# Editing a minibinder against translation initiation factor 1A 2

The target is the S1-like domain of translation initiation factor 1A 2 from Methanosarcina mazei.

Target sequence: TRVRTPRKENHEVLATVGSLLGSKRVNLQCMDGVVRMGRIPGSKNKKMWIREGDIVIATPWEIQDSKADVIWKYT

Starting binder sequence: NKEDKLVKEILKQLLKIKYKFKTKSAKNRMKDVIMKVLNKLSDGKSFDDIIKAIKEERNKYKGLSKEDKDFYDKMDEVIDYLEKKIKEFKNQ

In silico complex, binder last:
Amino acid sequence: TRVRTPRKENHEVLATVGSLLGSKRVNLQCMDGVVRMGRIPGSKNKKMWIREGDIVIATPWEIQDSKADVIWKYT
Amino acid sequence: NKEDKLVKEILKQLLKIKYKFKTKSAKNRMKDVIMKVLNKLSDGKSFDDIIKAIKEERNKYKGLSKEDKDFYDKMDEVIDYLEKKIKEFKNQ
């Protein structure tokens, strides 16, 4: 079956996790060149363990492009 | 599963080398490479097709300039590593 990849129609971006900031926040080095503060949504995050160096898919916020939601982690 | 681990390794290595390049030109070249790899993955292409695509992008910079040679050589090293990983995946 097909590997999960960023979906352009959902404004998803590939990113590498940088520093862990605590309180479900992480720095993201995004492929589009933007460094964003990533949030791990509470309802989705109960079992998502994020570490520095992980590869993730994130969705930048519409109004505040310096922030994004982490929606997928390559395990 | 083993396929997801190999995909993660491929993307990790390509992103790692992208961030190591210092010029905007080289970073843009790597962005193009990564986008092509993502398209191949989305289309369900084999890992052999993916490594072939990476080699084709490397070959565009087989030129005389120092920047082209640096890009080619660094890409060649990553290609050798990824070929090893793909071969290991097939032999599991």
């Amino acid at each position: 079956t097909r590997v999960r990849t960023p979906r352009k129609e959902n404004h998803e971006v590939l990113a590498t996790v940088g520093s862990l900031l605590g309180s479900k926040r992480v720095n993201l080095q995004c492929m589009d060149g933007v460094v964003r503060m990533g949030r791990i949504p509470g309802s989705k995050n109960k079992k998502m363990w994020i570490r520095e160096g992980d590869i993730v898919i994130a969705t930048p916020w519409e109004i505040q492009d310096s922030k994004a939601d982490v929606i997928w982690k390559y395990t | 599963n083993k396929e997801d681990k190999l995909v993660k390794e491929i993307l990790k290595q390509l992103l790692k080398i992208k961030y190591k390049f210092k010029t905007k030109s080289a970073k843009n070249r790597m962005k193009d490479v990564i986008m092509k790899v993502l398209n191949k993955l989305s289309d369900g292409k084999s890992f052999d097709d993916i490594i072939k695509a990476i080699k084709e992008e490397r070959n565009k910079y087989k030129g005389l300039s120092k920047e082209d040679k640096d890009f080619y050589d660094k890409m060649d090293e990553v290609i050798d590593y990824l070929e090893k990983k793909i071969k290991e995946f097939k032999n599991q």

Every binding outcome here is computed from predicted structures, and neither the structures nor the outcomes are measured.

## 1. Mutant Y19G

The starting design is the first reference, meaning the best design so far. Its Y19, in helix 1, lies against target Q29 and hydrogen-bonds to that residue's backbone. What happens when glycine replaces it?

Prediction: The mutant is predicted to bind slightly worse, so the reference stays. G19 has no stable target contact, although binder K31 now meets target M31. Losing the ring and adding a poor helix former may both contribute.

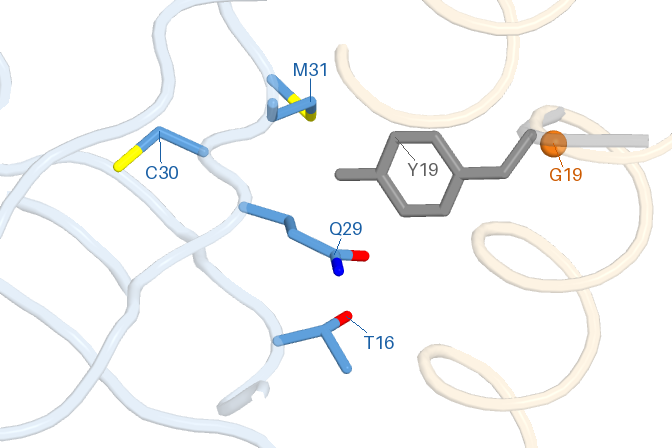
Y19G beside target Q29 and M31, with the old side chain in gray, the new residue in orange and target residues in blue. The close-ups each come from a single predicted structure, whose polar contacts are dashed; a bond that most other predictions lack is treated as absent in the text.

## 2. Mutant K5L

Binder K5, in helix 1, only grazes target T75. How does a hydrophobic leucine fare there?

Prediction: Predicted affinity is essentially unchanged, and the edit is dropped. L5 is just as marginal, probably too peripheral to bury much surface. Binder N1 and D4 gain a hydrogen bond and a salt bridge, respectively, to target R2, without net benefit.

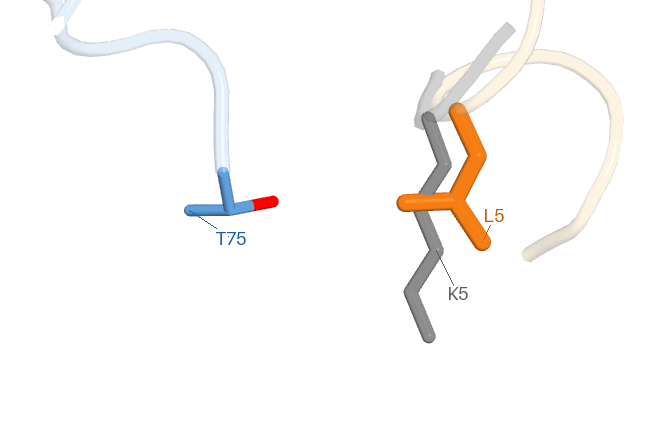
K5L next to target T75.

## 3. Mutant L15Y, S42Y

Binder L15, in helix 1, rests on target L14 and I55, while the backbone of binder S42, in helix 2, hydrogen-bonds to target R2. What if both become tyrosine?

Prediction: Predicted affinity decreases sharply, and the reference stands. The mutant cannot be placed reliably on the target. Tyrosine may be too bulky and polar for the hydrophobic site of L15, but the effects of the two edits cannot be separated.

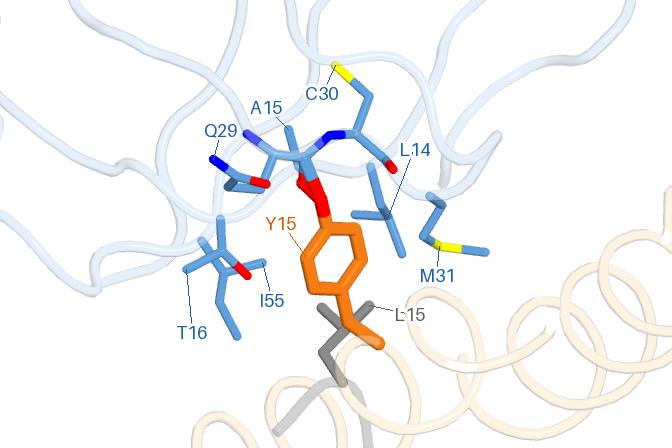
L15Y among target L14, A15, M31 and I55.

## 4. Mutant L11Y

In helix 1, binder L11 contacts target L14 and Y74. What does tyrosine do in its place?

Prediction: The mutant is predicted to bind about as well, so leucine stays. The binder shifts, setting Y11 against target L14, M31 and I55. Binder E3 gains a salt bridge to target R2, but binder L15 leaves target L14 and I55. The ring seems to be accommodated by trading some contacts for others.

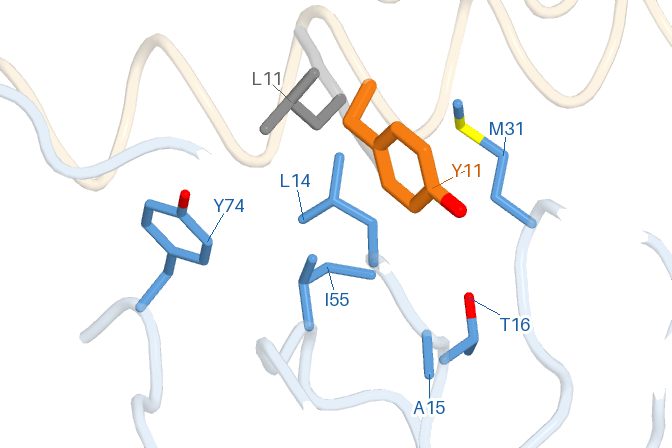
L11Y with target L14, M31, I55 and Y74.

## 5. Mutant Y19Q

Binder Y19 offers target Q29 both a ring and a hydrogen bond. How does a flexible, polar glutamine compare?

Prediction: Predicted affinity holds level, and the reference is unchanged. Q19 finds no lasting partner. Binder K31 and L41 reach target M31 and V3, respectively, while binder K12 loses target I55. Glutamine suits a helix better than glycine does, which may explain its tolerance here.

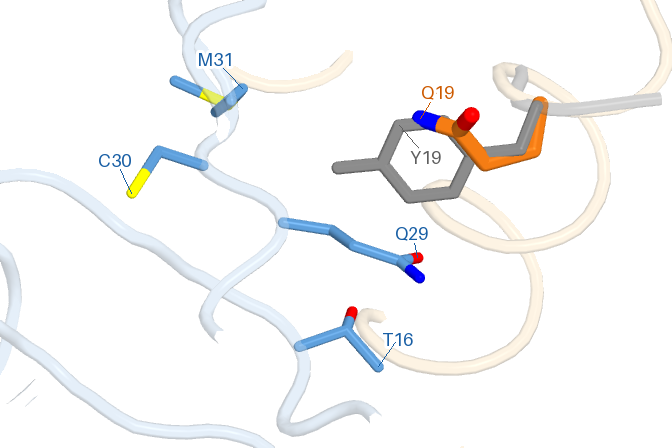
Y19Q near target T16, Q29, C30 and M31.

## 6. Mutant Y19W

What if binder Y19, with its packing and hydrogen bond at target Q29, becomes the larger tryptophan?

Prediction: The edit is predicted to boost binding slightly, and this mutant becomes the reference. W19 stays against target Q29 without the hydrogen bond. Its broader ring may cover enough surface to outweigh that loss.

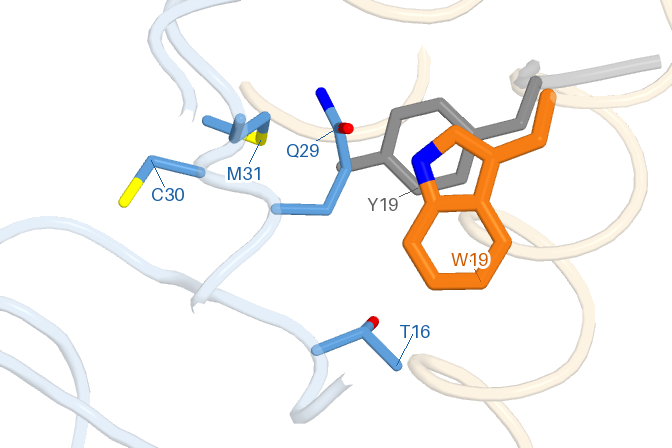
Y19W alongside target T16, Q29, C30 and M31.

## 7. Mutant L38K, S42D

In helix 2, binder L38 nestles against target T5, P6 and M31, and binder S42 brushes target R2 and T5. What follows from making them lysine and aspartate?

Prediction: The pair is predicted to diminish binding greatly and is discarded. No dependable bound arrangement emerges. Burying a charge against proline and methionine is a plausible cause, though S42D could also contribute.

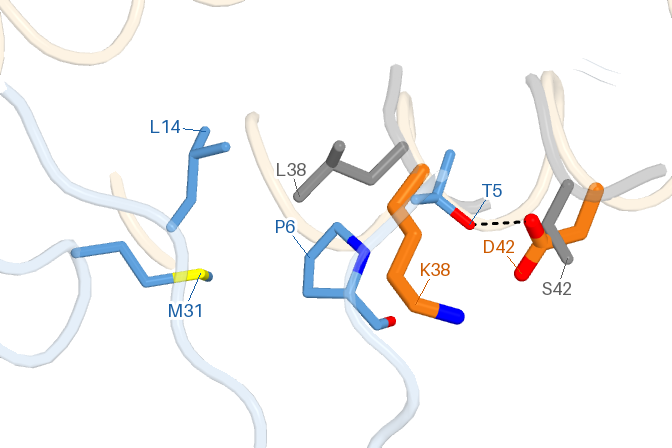
L38K and S42D with target T5, P6, L14 and M31.

## 8. Mutant D4M

Binder D4, early in helix 1, has no consistent target contact. Does methionine change things?

Prediction: Predicted affinity hardly moves, and D4 is retained. M4 only skims target T1, R2 and T75. Binder E3 and K8 gain hydrogen bonds near the ends of the target chain, while binder V7, L11 and K12 lose some packing, so the changes may cancel.

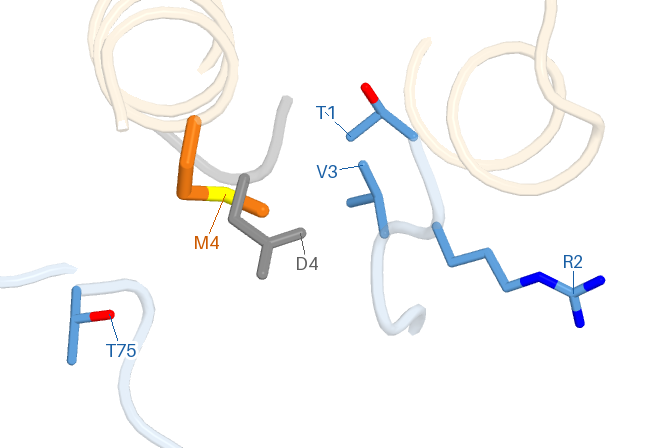
D4M near target T1, R2, V3 and T75.

## 9. Mutant K5L, K8F

In helix 1, binder K5 lightly touches target T75. Binder K8 lies along target Y74 and T75 and hydrogen-bonds to the Y74 backbone. How do leucine at 5 and phenylalanine at 8 perform together?

Prediction: This mutant is predicted to bind worse, and neither edit is kept. L5 remains marginal. F8 meets target I55 and Y74, but its ring cannot supply the hydrogen bond, and binder V7, L11 and K12 lose packing contacts. K8F is the likelier cause, since K5L alone is neutral in the starting design.

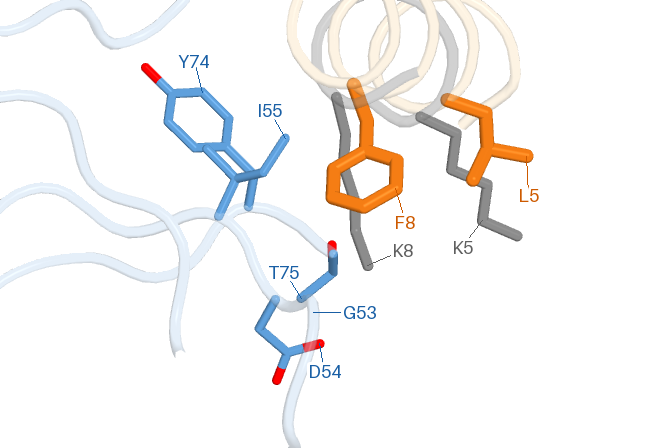
K8F and K5L beside target D54, I55, Y74 and T75.

## 10. Mutant V7M

Binder V7, in helix 1, sits against target V3 and Y74. What is the effect of a longer methionine?

Prediction: A large decrease in predicted affinity leaves the reference in place. The mutant's position on the target is uncertain, so no new contacts can be trusted. The site may have room for compact valine but not for a longer chain.

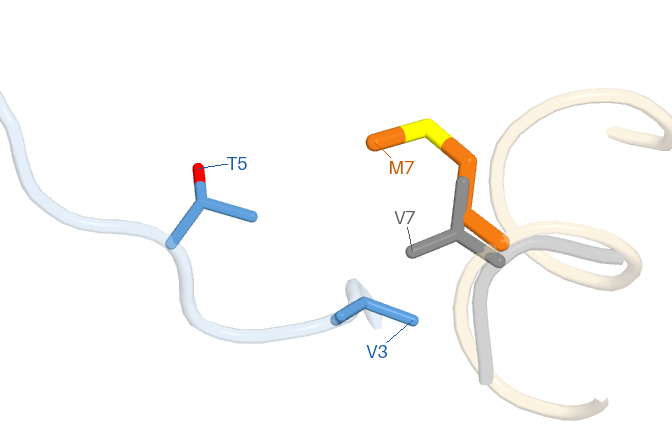
V7M with target V3 and T5, the old binder superimposed on the new pose.

## 11. Mutant I34F

From helix 2, binder I34 presses on target M31. What happens with phenylalanine instead?

Prediction: The mutant is predicted to bind far worse, so isoleucine stays. No well-defined complex is obtained. A rigid ring may crowd target M31 or disturb the packing of the binder's helices, even though the position remains hydrophobic.

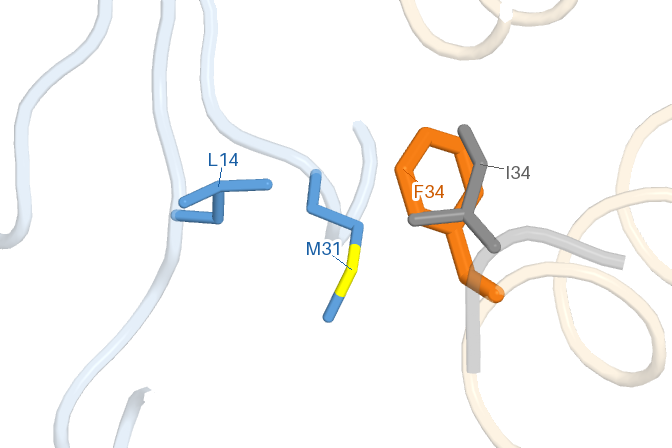
I34F near target L14 and M31.

## 12. Mutant F21L, K31S

Binder F21, in a loop, makes no regular target contact, and binder K31, in helix 2, just reaches target M31. What comes of shrinking them to leucine and serine?

Prediction: Predicted affinity increases, and both edits enter the reference. L21 still lacks a stable contact, and S31 only grazes target M31. Binder K18 now leans on M31, while binder V7, K8 and L11 lose some packing. These contacts do not clearly explain the gain, and neither edit can be credited alone.

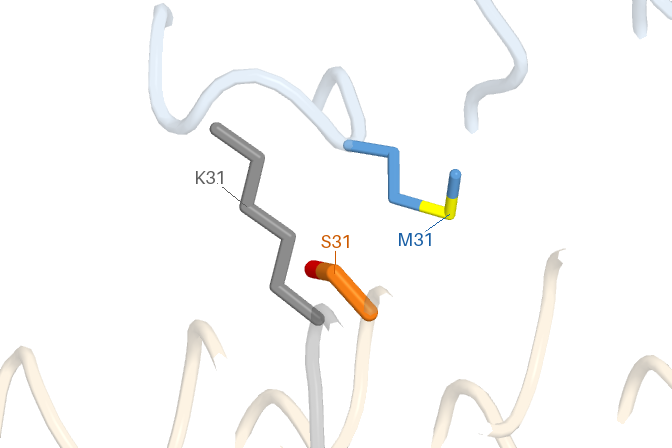
K31S next to target M31.

## 13. Mutant W19T

Binder W19 now covers target Q29, C30 and M31. How does a small threonine compare?

Prediction: Predicted binding is about the same, and W19 remains. T19 has no persistent contact, but binder E3, S31 and M35 gain packing with target T1, M31 and P6, respectively. Those adjustments may compensate for the missing ring.

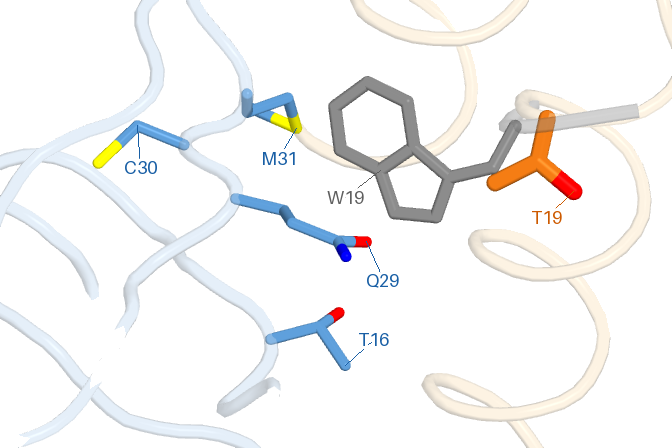
W19T with target T16, Q29, C30 and M31.

## 14. Mutant K18L

Binder K18, in helix 1, rests against target M31 and hydrogen-bonds to its backbone. What does leucine do here?

Prediction: The edit is predicted to boost binding greatly, giving a new reference. L18 keeps the M31 packing without the hydrogen bond. Binder L11 gains contact with target I55, binder L15 with target M31, and binder W19 with target G33. Leucine probably suits the nonpolar methionine better than a charged side chain does, letting nearby residues settle in too.

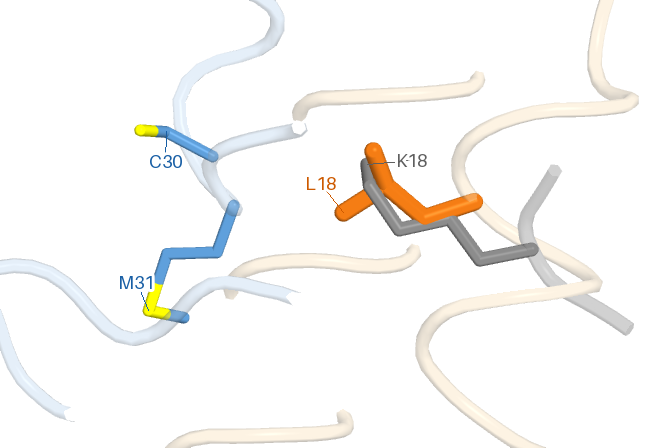
K18L beside target C30 and M31.

## 15. Mutant W19Y

In this reference, binder W19 spans target Q29, G33, V34 and V35 and hydrogen-bonds to the backbone of Q29 and C30. What if the original tyrosine returns?

Prediction: Predicted affinity decreases, so tryptophan is kept. Y19 touches target Q29, G33 and V35 and hydrogen-bonds to the backbone of C30, V34 and V35. However, binder V7 and K12 lose target V3 and I55, respectively. Satisfying the tyrosine may pull the rest of helix 1 out of its preferred position.

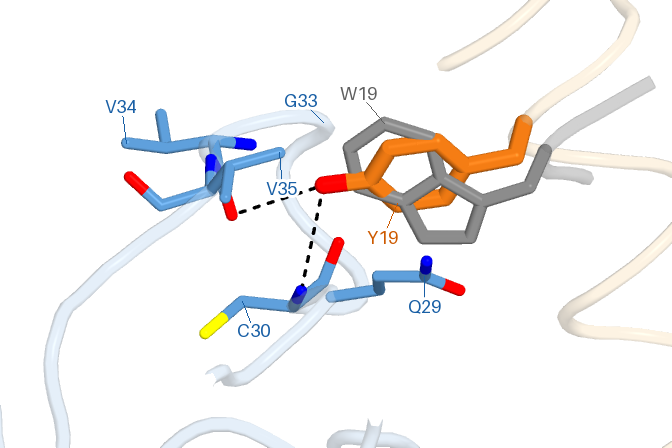
W19Y among target Q29, C30, G33, V34 and V35.

## 16. Mutant W19F

Binder W19 combines backbone hydrogen bonds to target Q29 and C30 with packing that reaches V35. How does phenylalanine, a ring with no polar group, fare?

Prediction: The mutant is predicted to bind comparably, and the reference stays. F19 lies on target T16, Q29 and C30, and binder L15 also reaches T16. This suggests that aromatic packing can stand in for the hydrogen bonds.

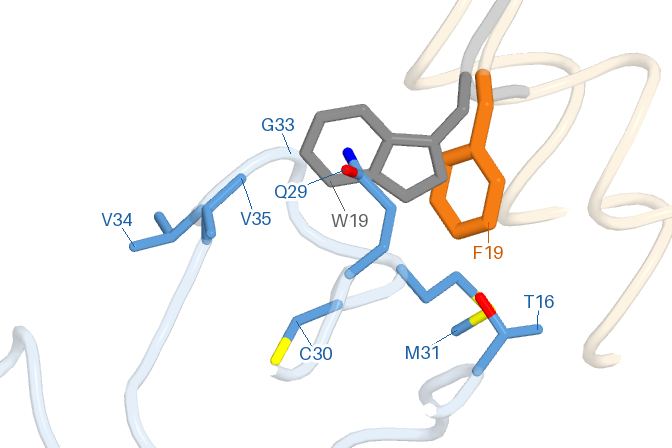
W19F with target T16, Q29, C30 and V35.

## 17. Mutant L41F

Binder L41, in helix 2, contacts target V3. What changes with phenylalanine?

Prediction: There is little change in predicted affinity, and the edit is not adopted. F41 merely brushes target R2. Binder E3 gains a salt bridge to R2, and binder K8 and K27 add packing, perhaps offsetting contacts lost by binder L15 and L38.

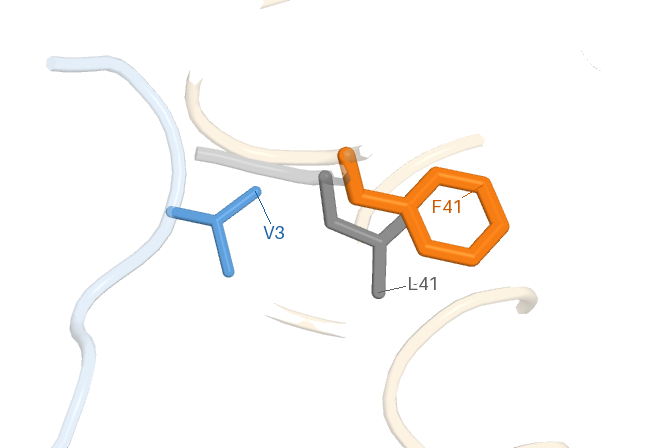
L41F next to target V3.

## What does this target want from a binder?

The best design carries K18L, Y19W, F21L and K31S, and is predicted to bind far better than the start.

Final binder sequence: NKEDKLVKEILKQLLKILWKLKTKSAKNRMSDVIMKVLNKLSDGKSFDDIIKAIKEERNKYKGLSKEDKDFYDKMDEVIDYLEKKIKEFKNQ

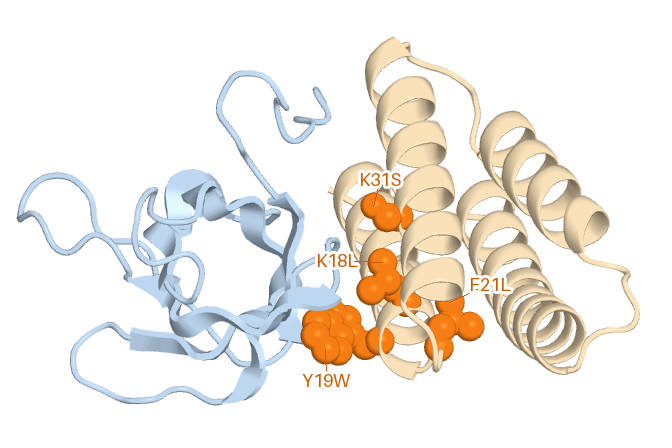
The final complex, with the target in pale blue, the binder in pale orange and the side chains that differ from the start as orange spheres.

The predictions favor a nonpolar surround for target M31, supplied by binder L15, L18, I34 and M35, with leucine at 18 giving the clearest single gain. Binder L11 and L15 extend this surface across target L14, I55 and Y74, while binder V7, L38 and L41 cover target V3, T5 and P6. Aliphatic side chains of modest size suit these positions, although 11 and 41 tolerate a ring without benefit.

At binder position 19, the predictions favor tryptophan or phenylalanine against the target strands once L18 is present; in earlier references, smaller polar residues are tolerated. They also support keeping binder K8, which forms a salt bridge with target D54 in the final model, and taking L21 and S31 as a pair.

The edits to avoid are methionine at binder position 7, phenylalanine at 34 and probably at 8, and, more mildly, glycine at 19. Paired tyrosines at 15 and 42 and paired charges at 38 and 42 are strongly disfavored, while extra hydrophobicity at peripheral positions 4 and 5 brings no predicted gain.